# Side chain by side chain: a nanobody against a reverse transcriptase-like protein

How do you cover a greasy patch that is bordered by charges? That was the problem posed by this site on a reverse transcriptase-like protein from a Chloroflexota bacterium. Leucines and a valine lay where helices met a strand, with lysine and arginine side chains close by. A binder had to suit both kinds of surface, along with the polar backbone running between them.

The target sequence: MIEITLVFEGGSRGNPGAGFGRYAIIKGNQRTVTHLEFGGTMTTPEAEYDTLITALETLVHQERASETALTIQGSSQLVVNQLKGIWRTREVRLRHRFDRVSDLLGQFRSVRLSRIPRERVTRLLKH

The starting nanobody: QVQLAESGGGLVQPGGSLRLSCSASGGIFHRYTVGWYRQAPGKQRELVASIHRFFVDFTNYADSVKGRFTISRDNVEKRVYLEMNNLKPEDTAVYYCNAPRDDADYWGQGTQVTVSS

Predicted starting complex, target first:
Amino acid sequence: MIEITLVFEGGSRGNPGAGFGRYAIIKGNQRTVTHLEFGGTMTTPEAEYDTLITALETLVHQERASETALTIQGSSQLVVNQLKGIWRTREVRLRHRFDRVSDLLGQFRSVRLSRIPRERVTRLLKH
Amino acid sequence: QVQLAESGGGLVQPGGSLRLSCSASGGIFHRYTVGWYRQAPGKQRELVASIHRFFVDFTNYADSVKGRFTISRDNVEKRVYLEMNNLKPEDTAVYYCNAPRDDADYWGQGTQVTVSS
Repeated sequence: MIEITLVFEGGSRGNPGAGFGRYAIIKGNQRTVTHLEFGGTMTTPEAEYDTLITALETLVHQERASETALTIQGSSQLVVNQLKGIWRTREVRLRHRFDRVSDLLGQFRSVRLSRIPRERVTRLLKH
Repeated sequence: QVQLAESGGGLVQPGGSLRLSCSASGGIFHRYTVGWYRQAPGKQRELVASIHRFFVDFTNYADSVKGRFTISRDNVEKRVYLEMNNLKPEDTAVYYCNAPRDDADYWGQGTQVTVSS
């Protein structure tokens, strides 16, 4: 069983604005951080979703997803609550992203999702 | 759409353990939050436990089974399990797995669990 922790965050410059994100993949004692620039005009939730999608696609291609127990951590209330089904995803642009995340999550052996304080996300995504 | 099949029921003494399995076929497994329900003769069907379609740590349990029953899922094997420990006579029922959706409820045929001396 491969155990991986994924920490993610996203944002935009403006409301809406140019999208960006960061994610960390933690496997054992190894941690890698990736910085993303999406460009274009997007909202913060769209950038958060796109960061998560990029990270999940990377994991599916680089790891044996069917033998991976994945833990996802982030501070986005909207993305976490939509993925858990607590909040409905009504916006078309977010619904498409939600659907993509859903398909990717289904490829892992097991998935856990927790919301953590923004301060901890910032610390985990340094360096 | 999805077809569900339960297994693992049987006769067990009080204090014993059983592990129920719900297999899913036909359809996309990760679209379904799966629950275990039970129905004793003359009683209404009641929720025992449920587990989120993706997040294995997002679960619910009936108060009567908390600490004794554990629900789990394996997205690769397309199975949901109910591990039942410290079984009591009042746990005697037909156990069903269920995959509710906005457009349809999917149910298995049920598996009998009998807890008796």

Every structure and every effect on binding described here came from calculation, and none from experiment. Residues are numbered sequentially along each chain, not by an antibody scheme.

In the starting model, the nanobody's CDR2 loop lay across the nonpolar patch, and its Val56 formed a backbone hydrogen bond with target Val111. Framework residues Asp74 and Glu77 made salt bridges to target Arg109. Each variant carried one change to the nanobody and was compared with the reference, the best design up to that point.

## His52Trp

We began in CDR2 with His52Trp, which came out far behind in the prediction. The histidine had rested against target Lys84 and hydrogen-bonded to its backbone. With tryptophan, the model could not place the nanobody reliably, so there were no new contacts to inspect. The larger ring may have been unable to make that bond in the same space.

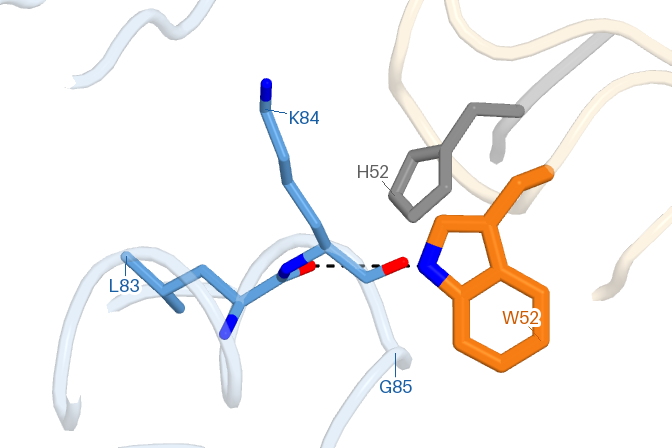
His52Trp near target Leu83, Lys84 and Gly85, with the old side chain in gray, the new one in orange and target residues in blue. Dashes in these pictures mark polar contacts in a single prediction; a bond that most other predictions lack is treated as absent in the text.

## Phe58Trp

Further along the loop, Phe58Trp was predicted to weaken binding. Phenylalanine had leaned on target Lys84 and Ile86, a natural role for a flat nonpolar ring. Tryptophan gave no dependable complex, perhaps because its broader ring sat less comfortably there.

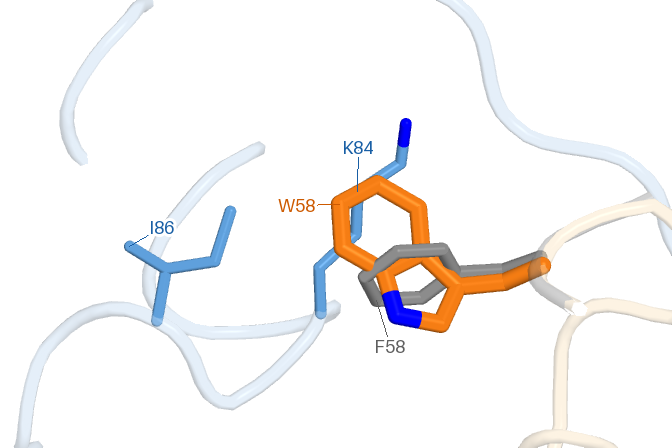
Phe58Trp beside target Lys84 and Ile86.

## His30Arg

In CDR1, His30Arg made the nanobody less likely to bind, by the model. Histidine had lain against target Gly106, where the absence of a side chain lets a ring approach the helix closely. The arginine variant's position was uncertain. A long, charged chain may be a poor substitute on such a surface.

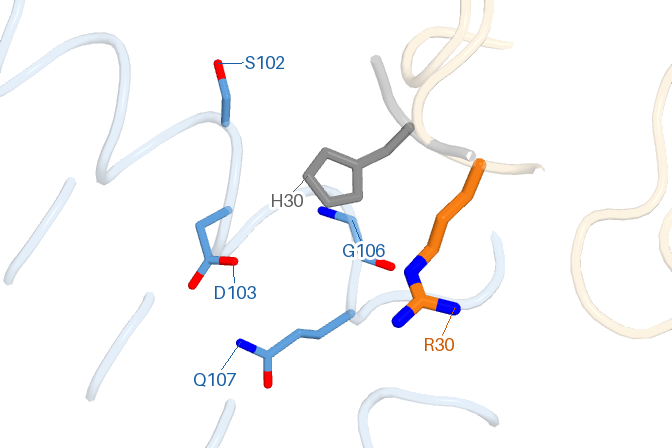
His30Arg with target Ser102, Asp103, Gly106 and Gln107.

## Phe54Trp

Back in CDR2, Phe54Trp came out about level in the prediction. Tryptophan kept phenylalanine's contacts with target Ser102 and Leu105 and also reached Leu83 and Phe98. Meanwhile, nanobody Asn75 lost its backbone hydrogen bond to target Arg109. Gain and loss may have cancelled, and the starting design remained the reference.

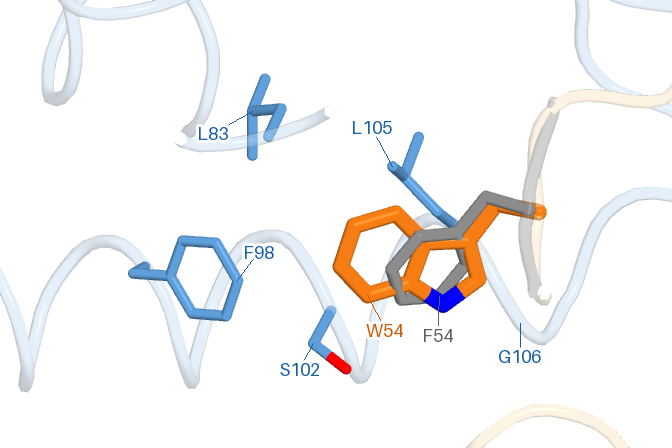
Phe54Trp among target Leu83, Phe98, Ser102, Leu105 and Gly106.

## Phe55Val

Next door, Phe55Val was predicted to weaken binding greatly. This phenylalanine bridged the target's helices and strand, touching Leu83, Lys84, Leu105, Val111, Arg112 and Leu113. With valine, no reliable arrangement emerged. Valine is nonpolar too, but it was probably too short to span that surface.

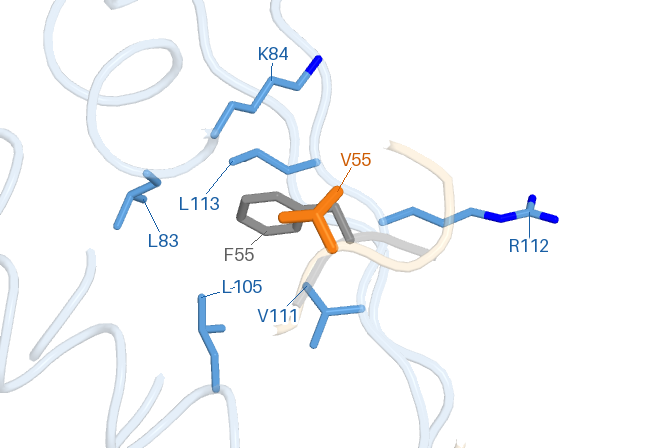
Phe55Val with target Leu83, Lys84, Leu105, Val111, Arg112 and Leu113.

## Phe55Asn

Phe55Asn also finished far behind in the prediction. The ring's broad nonpolar contact was traded for a small amide, and the model could not settle on a complex. An amide among the target's leucines would presumably give up water with little in return.

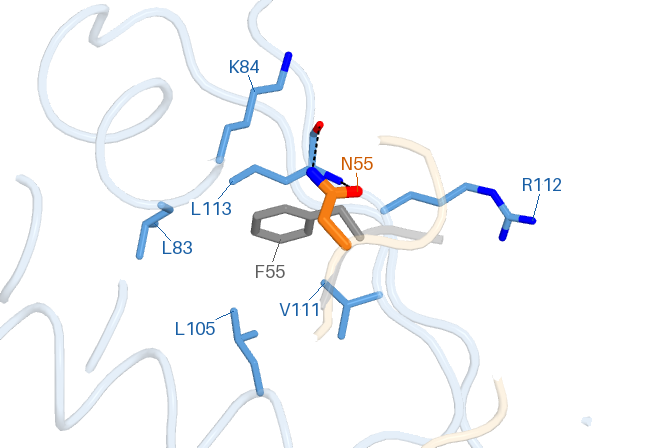
Phe55Asn facing target Leu83, Lys84, Leu105 and strand residues Val111 to Leu113.

## Asp57Phe

By the model, Asp57Phe left the nanobody much less likely to bind. This CDR2 aspartate had lain against target Arg112, though without a salt bridge. The phenylalanine variant could not be placed with certainty. A bulky ring with no hydrogen-bonding group may have been ill suited to a spot beside the strand.

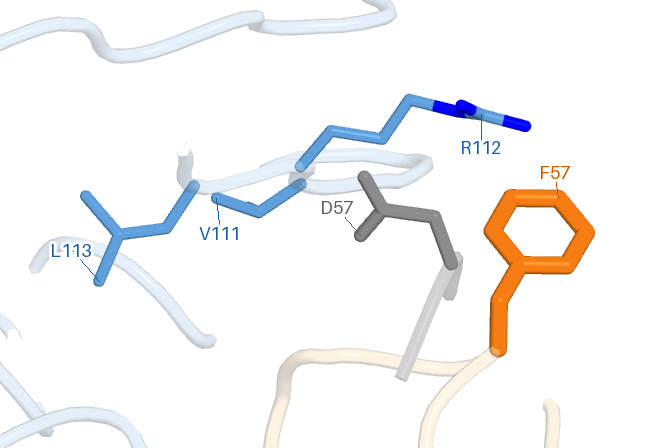
Asp57Phe alongside target Val111, Arg112 and Leu113.

## Arg53His

Arg53His, also in CDR2, fell behind in the prediction. Arginine had only grazed target Phe98 and Ser102, yet with histidine the model found no trustworthy binding mode. Such faint contacts did not explain the loss.

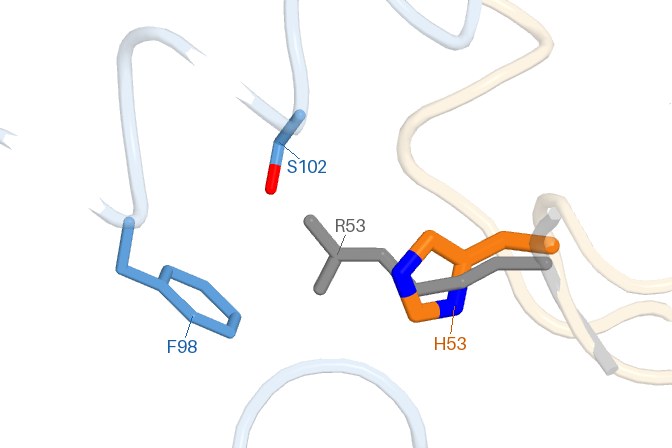
Arg53His near target Phe98 and Ser102.

## Asp57Asn

Asp57Asn was predicted to strengthen binding greatly, and it became the reference. Asparagine stayed against target Arg112 and added a hydrogen bond to the backbone of Leu113. The two side chains are nearly the same shape, but an amide can donate a hydrogen bond and a charged carboxylate cannot. That difference plausibly mattered more than having a negative charge near an arginine.

The rest of the interface shifted as well. Nanobody His30 and Asn75 gained hydrogen bonds to the backbones of target Ser102 and Phe108, respectively. Nanobody Phe58 reached target Leu113, while Phe55 lost touch with target Lys84.

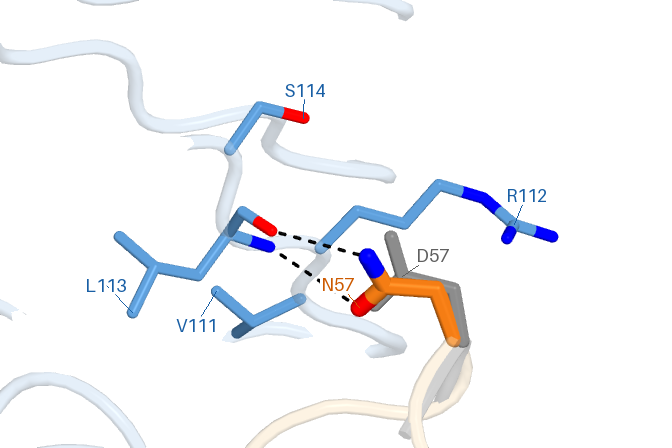
Asp57Asn beside target Val111, Arg112, Leu113 and Ser114.

## Asn57Met

Against this new reference, Asn57Met came out far behind in the prediction. Methionine touched target Arg112 and Leu113, but the hydrogen bond to the Leu113 backbone was gone. Elsewhere, the nanobody lost Val56's contact with target Ser110, Phe58's with Leu113, and Asn75's hydrogen bond to Phe108. Taken with aspartate and phenylalanine, this suggested that position 57 needed a compact hydrogen-bond donor.

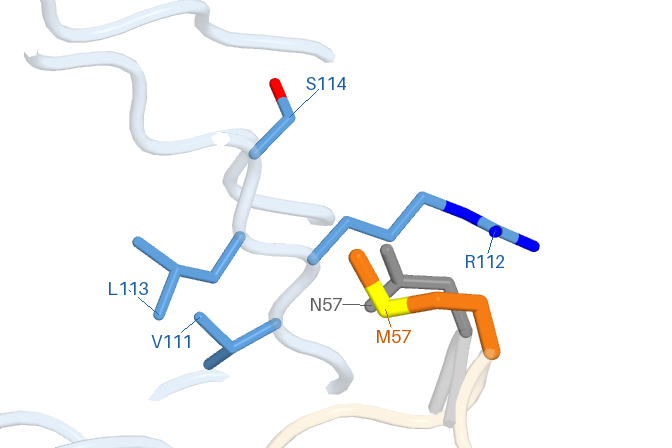
Asn57Met along the target strand from Val111 to Ser114.

## Phe58Trp revisited

Made on the Asn57 background, Phe58Trp was predicted to weaken binding sharply. Phenylalanine now lay against target Lys84 and Leu113. Tryptophan kept the Lys84 contact and exchanged the other for a hydrogen bond to the Leu113 backbone, while nanobody Phe55 and Val56 drew away from target Arg112 and Ser110, respectively. The larger ring may have disturbed the loop's fit by more than a new hydrogen bond could repay.

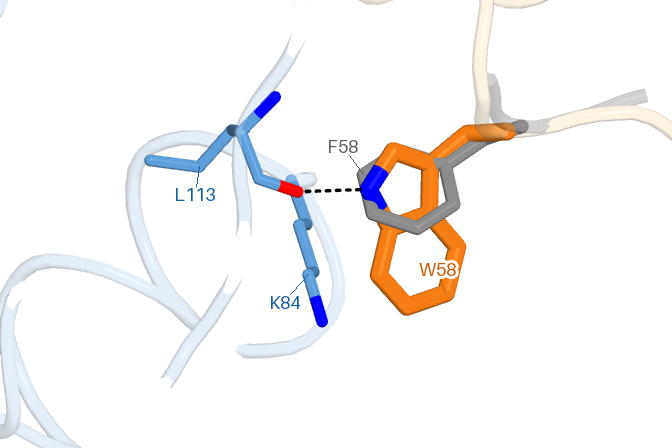
Phe58Trp with target Lys84 and Leu113.

## Phe55Leu

With Phe55Leu, the model made binding less likely. Leucine held on to target Val111 and Leu113 and picked up Lys84, but it lost Leu83, Leu105 and Arg112. Nanobody His52 gained a hydrogen bond to the backbone of target Leu83, whereas His30 and Asn75 lost theirs to target Ser102 and Phe108. Leucine seemed to fill only part of the space the ring had covered.

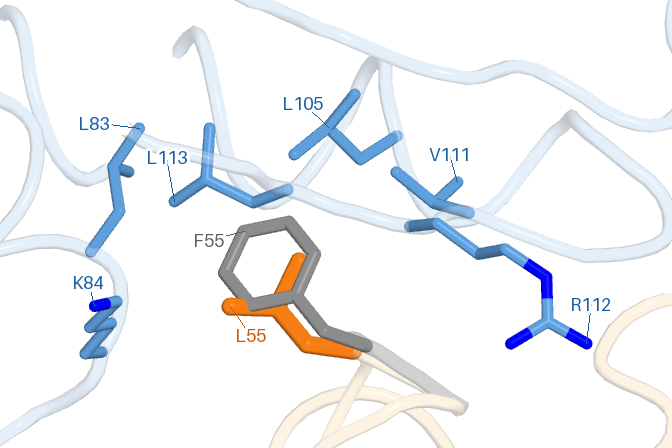
Phe55Leu among target Leu83, Lys84, Leu105, Val111, Arg112 and Leu113.

## Val56Trp

Val56Trp dropped far behind in the prediction. Valine had nestled against target Ser110 and Arg112 while its backbone paired with Val111. The tryptophan variant yielded no convincing complex. Valine's branched side chain favors an extended backbone, and a large ring may have upset that close pairing.

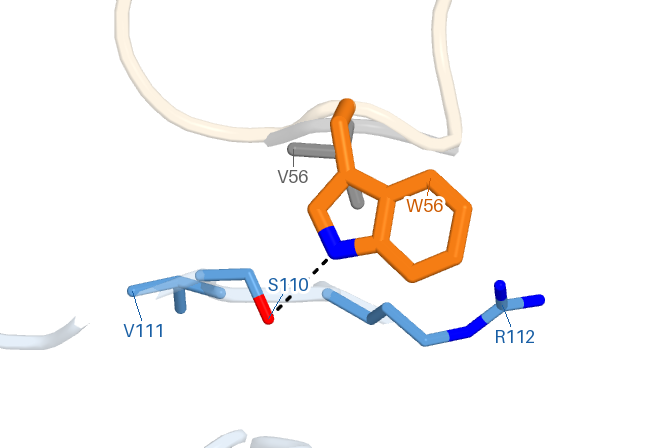
Val56Trp next to target Ser110, Val111 and Arg112.

## Phe54Asp

A large weakening of binding was predicted for Phe54Asp. In the reference, the ring touched target Phe98, Ser102 and Leu105; with aspartate, the nanobody's placement was unresolved. Pressing a carboxylate against this mostly nonpolar helix face would probably be costly.

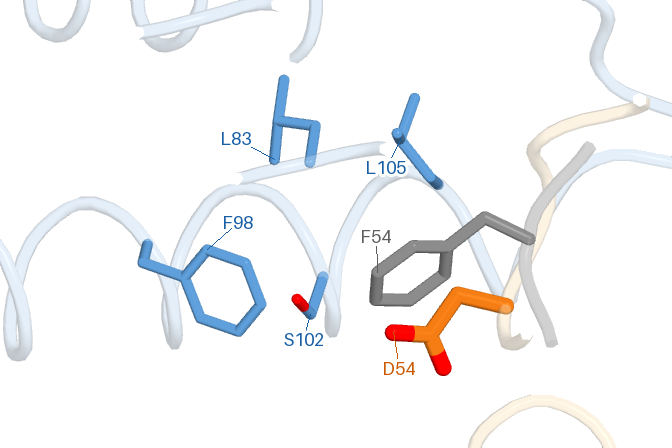
Phe54Asp with target Leu83, Phe98, Ser102 and Leu105.

## Phe55Thr

Phe55Thr made binding far less likely, by the model. Phenylalanine had covered target Leu83, Leu105 and the strand from Val111 to Leu113, and threonine produced no reliable complex. Like the other replacements here, it probably lacked the ring's reach, and it also brought a hydroxyl into greasy surroundings.

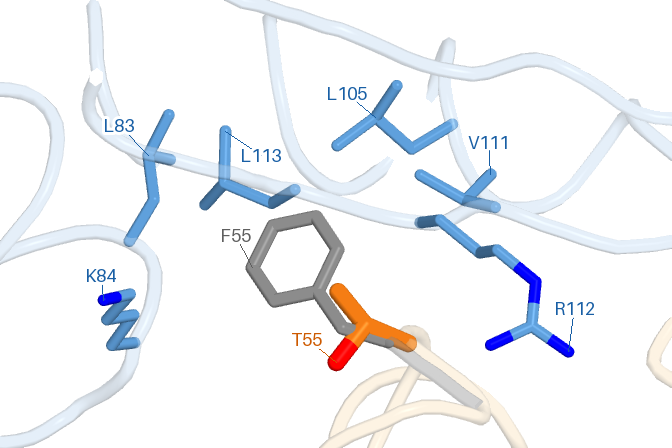
Phe55Thr facing target Leu83, Lys84, Leu105, Val111, Arg112 and Leu113.

## Phe54Leu

Phe54Leu came out ahead in the prediction and joined Asn57 in the reference. Leucine kept the contacts with target Ser102 and Leu105 but gave up Phe98, and nanobody Phe55 no longer touched target Arg112. Those losses did not explain the gain. One reading, consistent with tryptophan and aspartate, was that this position needed nonpolar character without extra bulk, and that leucine fitted the helix more easily.

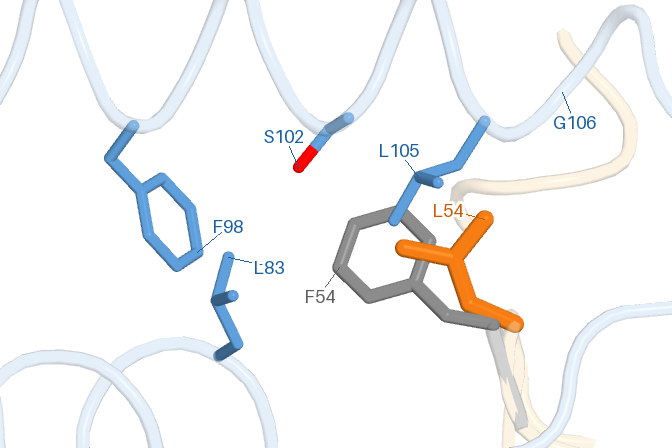
Phe54Leu among target Leu83, Phe98, Ser102, Leu105 and Gly106.

## Ile28Lys

In CDR1, Ile28Lys left predicted binding essentially unchanged. Isoleucine had made no lasting contact with the target. Lysine formed a salt bridge with target Asp103, which nanobody His30 now leaned against too. An ion pair at the rim may only just repay the cost of shedding water, and the change was not kept.

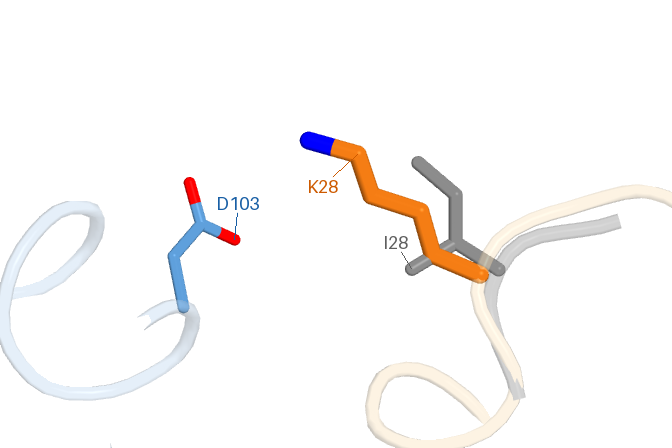
Ile28Lys with target Asp103.

## Val56Arg

Val56Arg was predicted to weaken binding. Arginine preserved the backbone hydrogen bond to target Val111 and still touched Arg112, but it lost valine's contact with Ser110. It also brought a positive charge close to that of target Arg112. Repulsion probably contributed, and, as with tryptophan, so may the loss of valine's compact shape.

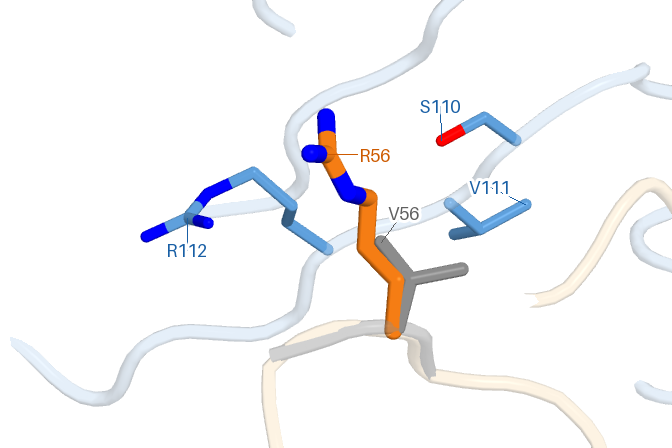
Val56Arg beside target Ser110, Val111 and Arg112.

## The resulting design

The best design overall carried two changes, Asp57Asn and Phe54Leu. It came out far ahead of the start in the prediction, with a confidently modelled interface.

Its sequence: QVQLAESGGGLVQPGGSLRLSCSASGGIFHRYTVGWYRQAPGKQRELVASIHRLFVNFTNYADSVKGRFTISRDNVEKRVYLEMNNLKPEDTAVYYCNAPRDDADYWGQGTQVTVSS

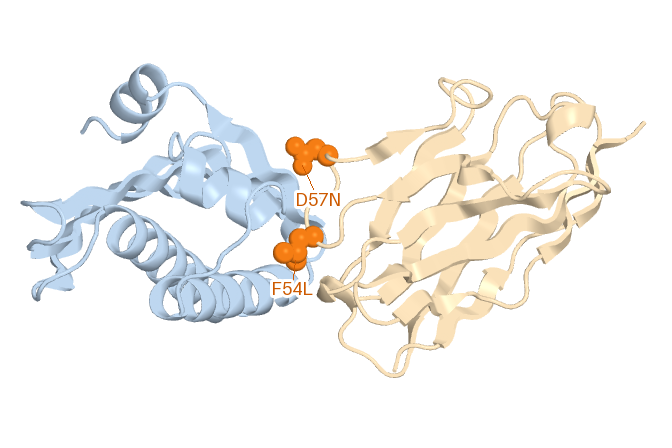
The whole final complex, with the target in pale blue, the nanobody in pale orange and the changed side chains, Leu54 and Asn57, as orange spheres.

## What this target wants from a binder

The predictions favored a CDR2 that filled the nonpolar patch while hydrogen-bonding to the backbone around it. At its center, nanobody position 55 did best with phenylalanine, covering target Leu83, Leu105, Val111 and Leu113. Position 54 preferred a medium-sized nonpolar side chain, leucine, against target Ser102 and Leu105. Along the strand, the model favored compact valine at 56, a neutral amide at 57 to bond with the target's Leu113 backbone, and phenylalanine at 58.

Around that core, nanobody His52 bonded to the backbone of target Lys84, while His30 and Arg53 bonded to target Asp103 and Ser102. Each outperformed its one tested replacement. Framework residues 74 to 77 held target Arg109 through salt bridges, backbone bonding and close contact, although they were never varied.

The predictions argued against smaller or polar side chains at 55, a negative charge at 54, large nonpolar groups at 57, tryptophan at 52, 56 or 58, and a positive charge at 56 beside target Arg112. Extra contacts alone were a poor guide: the model favored side chains whose size and hydrogen bonding matched the surface in front of them.